Mutational analysis of a nanobody against a STAS domain

The surface covered by this nanobody lies near the C-terminal end of a STAS domain-containing protein from Gammaproteobacteria. It comprises a short loop, the following helix, which displays aromatic and acidic side chains, and the adjacent strands. All structures and binding effects described here are computed, and however reasonable they appear, none has been measured.

The target sequence is: MVVDIYNIRLPNRFDFSHHKIFNQEIESLFKQSNVKEIHLDFSQVNYLDSSALGMLVLLSKKNEKLFGAKLSIKGAHGSAFEILEIAQMGRLYAFI

The starting nanobody is: EVQLVESGGGLVQAGGSLRLSCVASGITSLSKHMAWYRQPPGNERDWVATISDRGTTYADSVKGRFTVSRDNAKNTLYLQMNSLEPEDTATYYCWDRRRGIWGQGTLVTVSS

Predicted complex (target, then binder):
Amino acid sequence: MVVDIYNIRLPNRFDFSHHKIFNQEIESLFKQSNVKEIHLDFSQVNYLDSSALGMLVLLSKKNEKLFGAKLSIKGAHGSAFEILEIAQMGRLYAFI
Amino acid sequence: EVQLVESGGGLVQAGGSLRLSCVASGITSLSKHMAWYRQPPGNERDWVATISDRGTTYADSVKGRFTVSRDNAKNTLYLQMNSLEPEDTATYYCWDRRRGIWGQGTLVTVSS
């Protein structure tokens, strides 16, 4: 699949229970070529925890080594956004 | 009840300008984190610009042509759109990030 923007949609609860699905998505992402932007779609996310934050950090590190694509968190709102902001995810991801 | 109402859309020739407004009611102040999105006909809603306490950011497709600003005394968010292109045709929505609410949208049509 050839895309400029790779979109990853996240569930209502983004926590450790989602880690296997997230890792599978990341494996699929890194088999792509010419990915310029990676969007994490948080529009449906109402809850996340520290394991989700760890998964975001891991993705950022893998992207740095492989693509160097622009990273964005799209649609984060409410308390989920507050958690991301407190955790300083804005240093790794642009909030859109 | 908190509501966001966009206005200022319309028909404009390519190369022209429009200023969109988003007025918030039911609140005493706009959220610190506001954004503009747009939905081209038959497509998904795309991010356009964000304004927050850390500044403003823009989608690459609108950088240098669009400017977001706010007037807190009037509870109003603005989008100044210059050098408009037919590809800018869309319904434009304002978004309150912390409240998770959208306005109803205002249609911008750019003719060539």

Residues are numbered sequentially along each chain, not by an antibody scheme. Each mutant is built on and compared with the baseline, the best design so far. Mutations always belong to the binder, and the residues they contact belong to the target.

The first mutant is R54F/R97K. R54 in CDR2 has no stable target contact, whereas R97 in CDR3 hydrogen-bonds to the backbone of A76 and I96, pairs its own backbone with that of G78, and rests against F81. The pair is predicted to weaken binding, and no reliable binding mode emerges. Lysine keeps the charge but may be unable to reproduce the hydrogen bonds of arginine's branched tip.

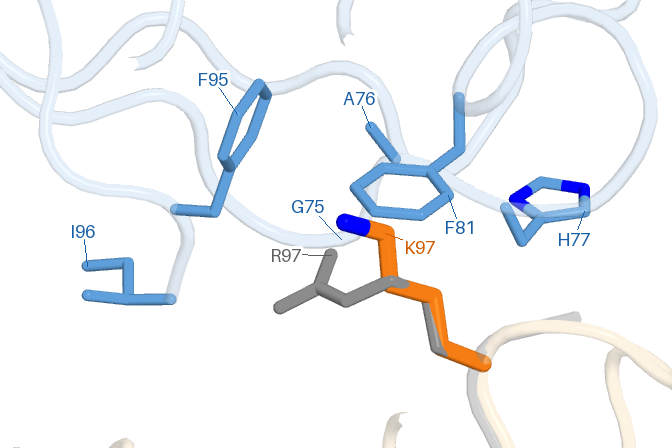
R97K overlaid on the baseline pose, with the old side chain gray, the new one orange, and target residues including A76, F81 and I96 blue. These views use one predicted model apiece and draw its polar contacts as dashes; the text counts only contacts that most of the models share.

T50A/R54N changes the same CDR2 arginine along with T50, which grazes F95 and I96. Weaker binding is predicted, with no dependable placement of the nanobody. The sparse original contacts do not explain the loss.

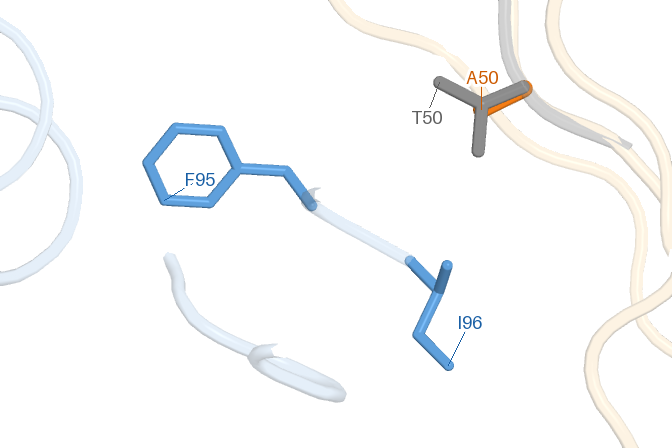
T50A on the baseline pose, beside target F95 and I96.

R97Y/R98N replaces the loop-binding R97 and its neighbor R98, which lies against F81 and forms salt bridges with E82 and E85. This is predicted to weaken binding. The complex is uncertain, perhaps because polar links to both loop and helix are removed together.

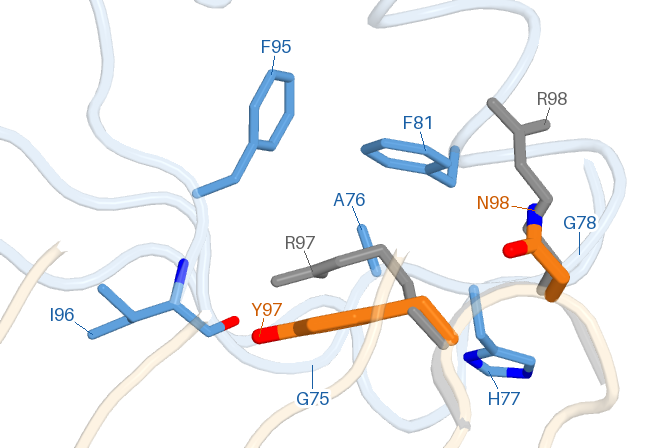
R97Y/R98N on the baseline pose, near target A76, G78 and F81.

R97F/G100H alters R97 together with G100, a CDR3 residue that only brushes H77. Binding is expected to weaken, and no clear pose is found. Phenylalanine could plausibly meet F81, but its side chain cannot donate hydrogen bonds to the target backbone.

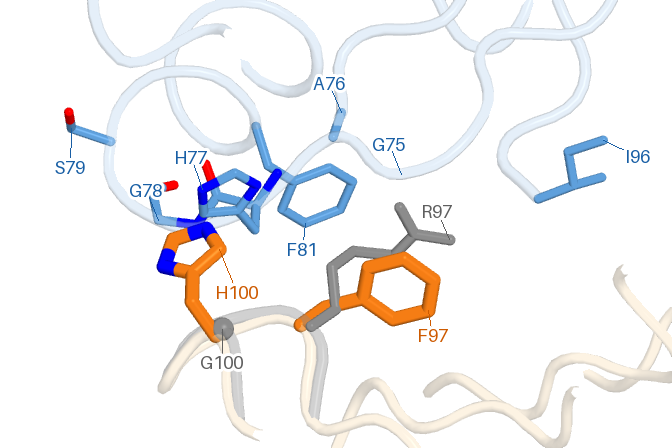
R97F/G100H on the baseline pose, near target A76, H77 and F81.

R98Y/G100N exchanges the arginine paired with E82 and E85 and the glycine beside H77. It is predicted to strengthen binding greatly and becomes the baseline. Y98 lies against F81 and E82, hydrogen-bonds to E85 and makes a backbone hydrogen bond with G78. N100 settles against H77, and binder D60 gains a salt bridge with target K70. Closer packing may outweigh the lost salt bridges, although neither mutation can be credited alone.

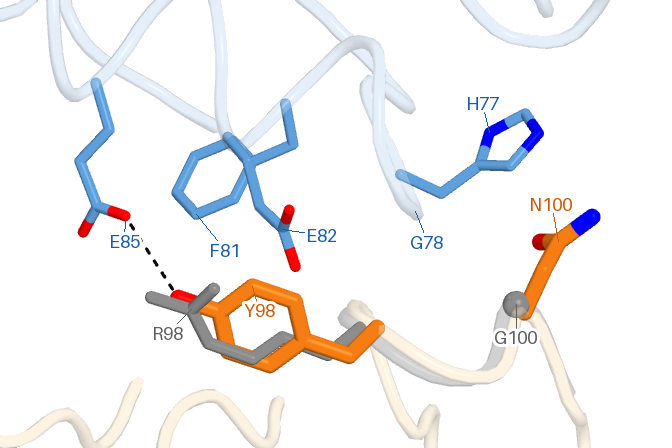
R98Y/G100N with target H77, G78, F81, E82 and E85.

In this baseline, R97 hydrogen-bonds to A76 and G78 and contacts H77 and F81, while N100 also meets H77. R97L/N100T is predicted to weaken binding sharply, leaving no trustworthy pose. Leucine's lack of a polar tip is a possible cause.

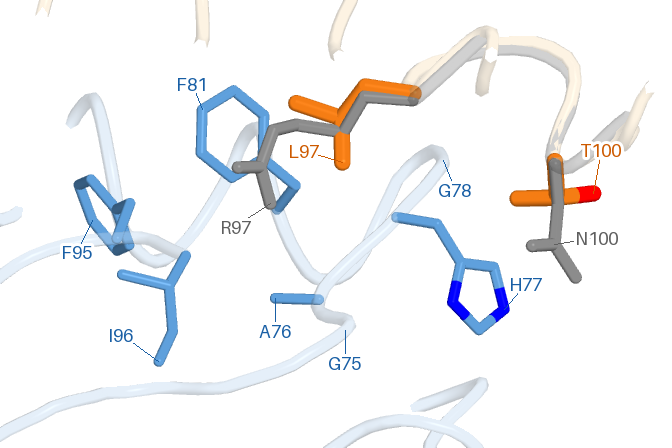
R97L/N100T on the baseline pose, near target A76, H77 and F81.

T50V/Y98M replaces a threonine that scarcely reaches F95 and the tyrosine engaging G78, F81, E82 and E85. Much stronger binding is predicted, and both mutations join N100 in the baseline. V50 presses against I96, and M98 lies across G78, F81 and E82. The hydrogen bonds of Y98 disappear, as does that from binder Y37 to the target I96 backbone, which suggests that nonpolar fit matters more here than those bonds.

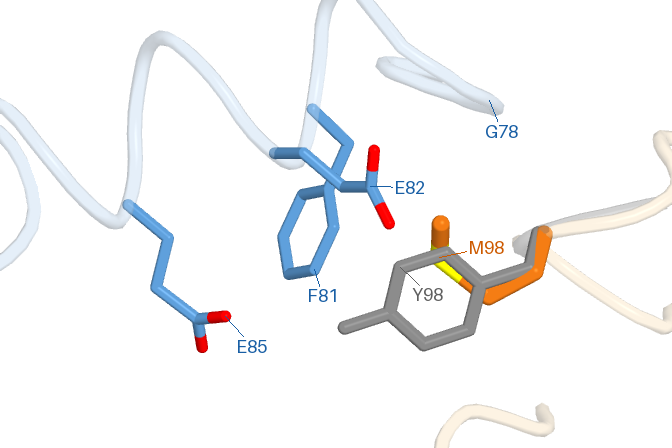
Y98M with target G78, F81, E82 and E85.

R97S/N100Y shortens the arginine spanning A76, H77, G78 and F81 and enlarges the asparagine against H77. The prediction is for far weaker binding, without a well-defined complex. Serine probably lacks the necessary reach, and tyrosine may crowd the loop.

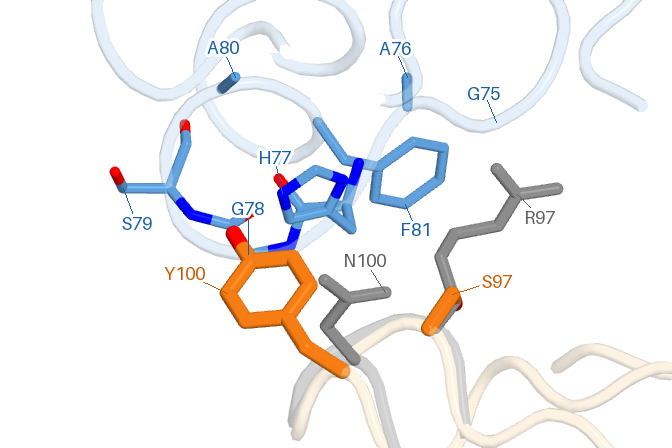
R97S/N100Y on the baseline pose, along target G75 to F81.

R97S/M98Q combines the same shortening with a polar replacement for the methionine on G78, F81 and E82. It is predicted to weaken binding substantially. S97 keeps only the backbone bond with G78, and Q98 touches only F81. Binder W95 gains contact with A76, but binder D60 approaches the like-charged target E37. Thinner packing across loop and helix is the likely cost.

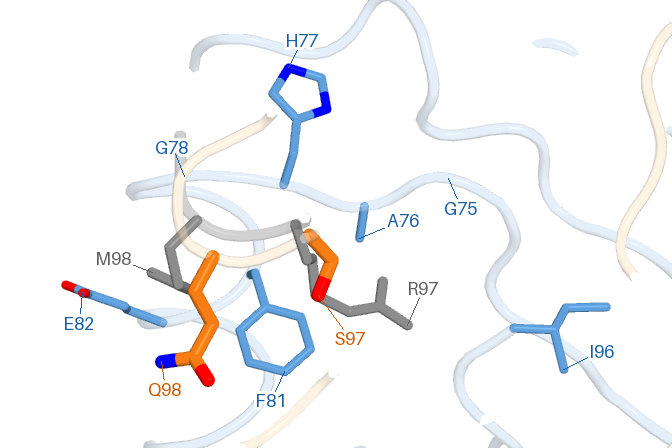
R97S/M98Q with target A76, H77, G78, F81 and E82.

W95T/R97G trims the CDR3 tryptophan covering G75 and removes the arginine side chain from A76, H77 and F81. Predicted binding weakens markedly, and the nanobody cannot be placed with confidence. Much of the surface that covers the target loop is presumably gone.

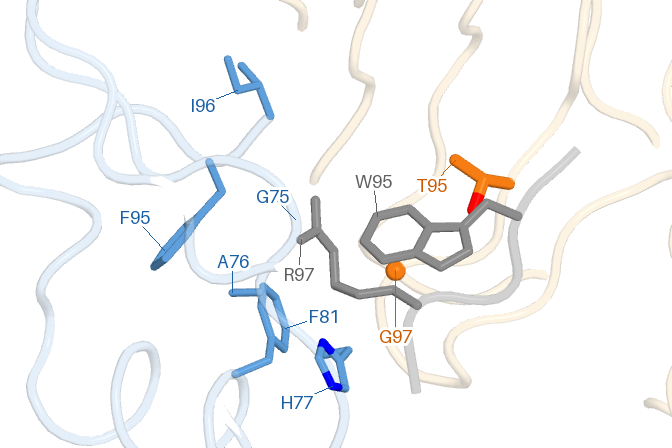
W95T/R97G with target G75, A76, H77 and F81.

H33N/M98F changes two residues that touch F81, the CDR1 histidine and the methionine that also meets G78 and E82. The combination is predicted to weaken binding. N33 still contacts F81, whereas F98 loses it, retaining E82 and forming a backbone bond with G78. The phenyl ring may fit this spot less well than flexible methionine.

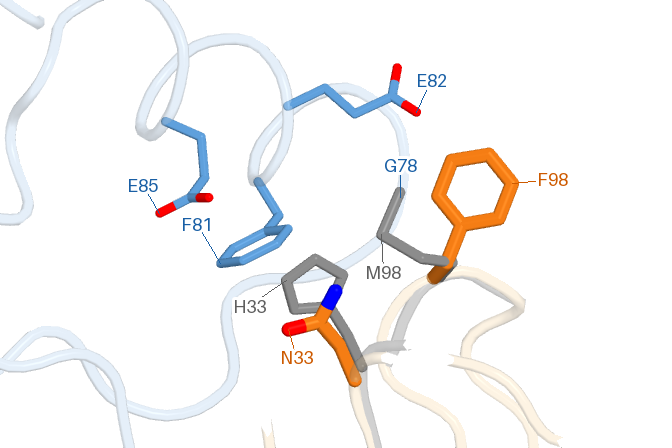
H33N/M98F with target G78, F81, E82 and E85.

R97D/N100S reverses the charge of the residue bonded to A76 and shortens the one against H77. A large weakening of binding is predicted, and the pose is unresolved. Aspartate is probably a poor partner for backbone carbonyls, which need a hydrogen-bond donor.

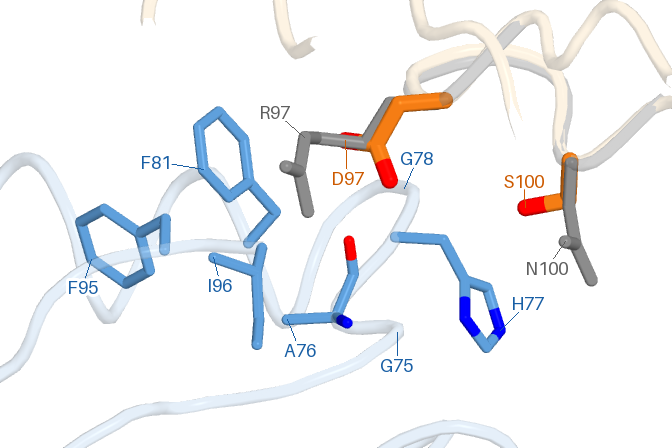
R97D/N100S on the baseline pose, near target A76, H77 and F81.

V50T/M98F restores threonine where valine meets I96 and replaces the methionine on G78, F81 and E82. This is predicted to weaken binding greatly. T50 merely skims F95 and F98 contacts only E82, although binder R45 gains a backbone hydrogen bond to target K74. The loss exceeds that of H33N/M98F, which suggests that valine's contact with I96 is valuable.

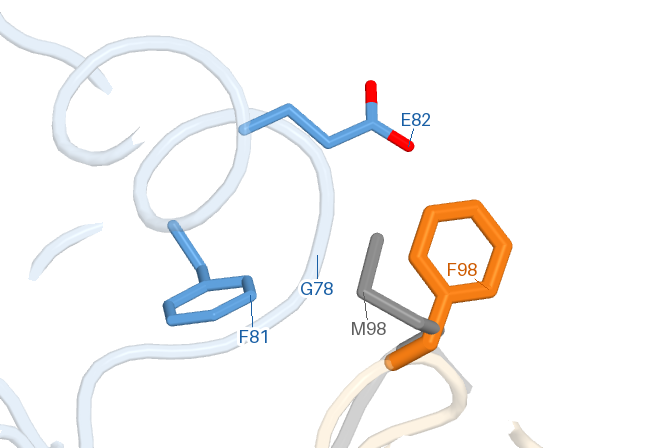
M98F with target G78, F81 and E82.

V50Y/R97M puts an aromatic ring at the I96 contact and methionine in place of the arginine on A76, H77 and F81. Binding is expected to be far weaker, and no convincing pose results. Tyrosine may be too bulky, while methionine lacks arginine's hydrogen-bond donors.

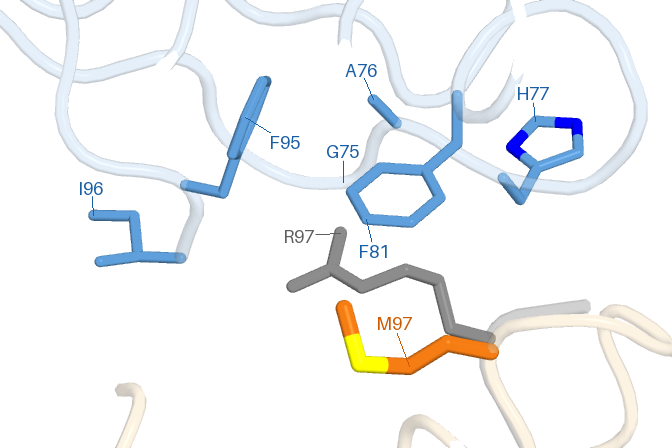
R97M from V50Y/R97M on the baseline pose, near target A76, H77 and F81.

V50W/R97M alters the same contacts with a still larger ring at position 50. It too is predicted to weaken binding severely, with the arrangement left uncertain. Because R97M is shared, the effect of ring size cannot be separated from the loss of arginine.

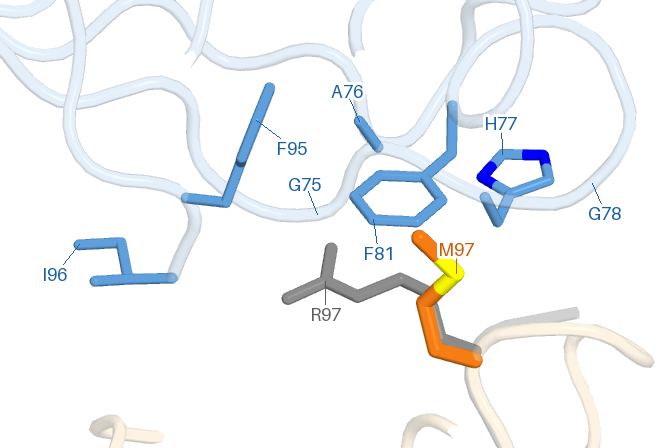
R97M from V50W/R97M on the baseline pose, near target A76, G78 and F81.

R97D/N100Q places aspartate at the A76 contact and lengthens the amide beside H77. Much weaker binding is predicted, again without a reliable pose. The resemblance to R97D/N100S points toward the shared aspartate, though both mutants also lose N100.

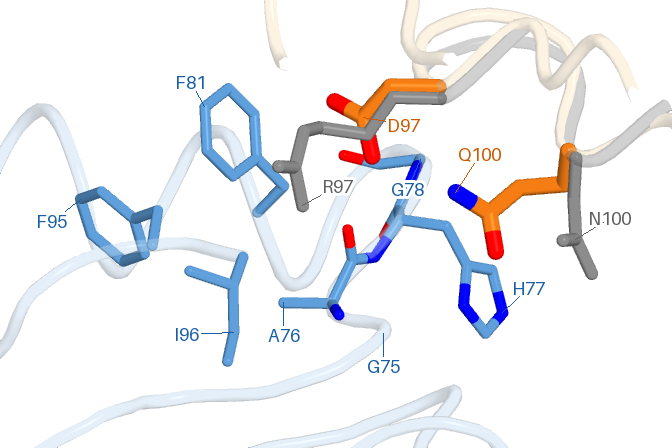
R97D/N100Q on the baseline pose, near target A76, H77 and F81.

V50R/R97M introduces arginine at the I96 contact and removes it from A76, H77 and F81. The exchange is predicted to weaken binding considerably. R50 hydrogen-bonds to the F95 backbone but loses the packing against I96, M97 retains only G78 and F81, and binder M98 leaves F81. New contacts from binder K32, Y37 and W95 to target E82, I96 and H77, respectively, apparently do not compensate.

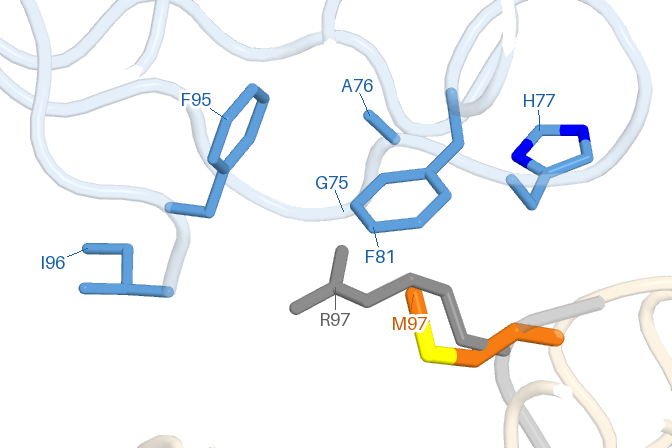
R97M with target A76, H77, F81 and I96.

The best design overall is T50V/R98M/G100N. It is predicted to bind much more strongly than the starting nanobody, although its interface is modelled with only moderate confidence. Its sequence is: EVQLVESGGGLVQAGGSLRLSCVASGITSLSKHMAWYRQPPGNERDWVAVISDRGTTYADSVKGRFTVSRDNAKNTLYLQMNSLEPEDTATYYCWDRMRNIWGQGTLVTVSS

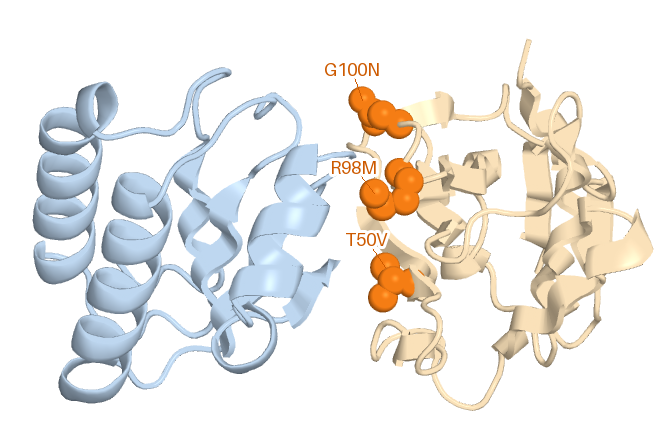
The final complex, with the target pale blue, the binder pale orange and the side chains that differ from the start as orange spheres.

The predictions favor a binder whose CDR3 closely covers the target's G75 to G78 loop and the helix face around F81. Arginine at binder position 97 appears central, since it combines long reach with hydrogen bonding to the target backbone. Every mutant lacking it has weaker predicted binding, although each also carries a second mutation. Around it, the favored set is tryptophan at 95 over G75, flexible nonpolar methionine at 98 across G78, F81 and E82, asparagine at 100 against H77, and histidine at 33 on F81. At the strands, binder W47 and a small hydrophobic residue at 50 meet target I96, while binder D46 forms a salt bridge with target K74. The predictions argue against replacing R97, even with lysine, and more tentatively against phenylalanine or glutamine at 98 and bulky or charged residues at 50. Although the helix is acidic, they do not call for a positive charge at 98.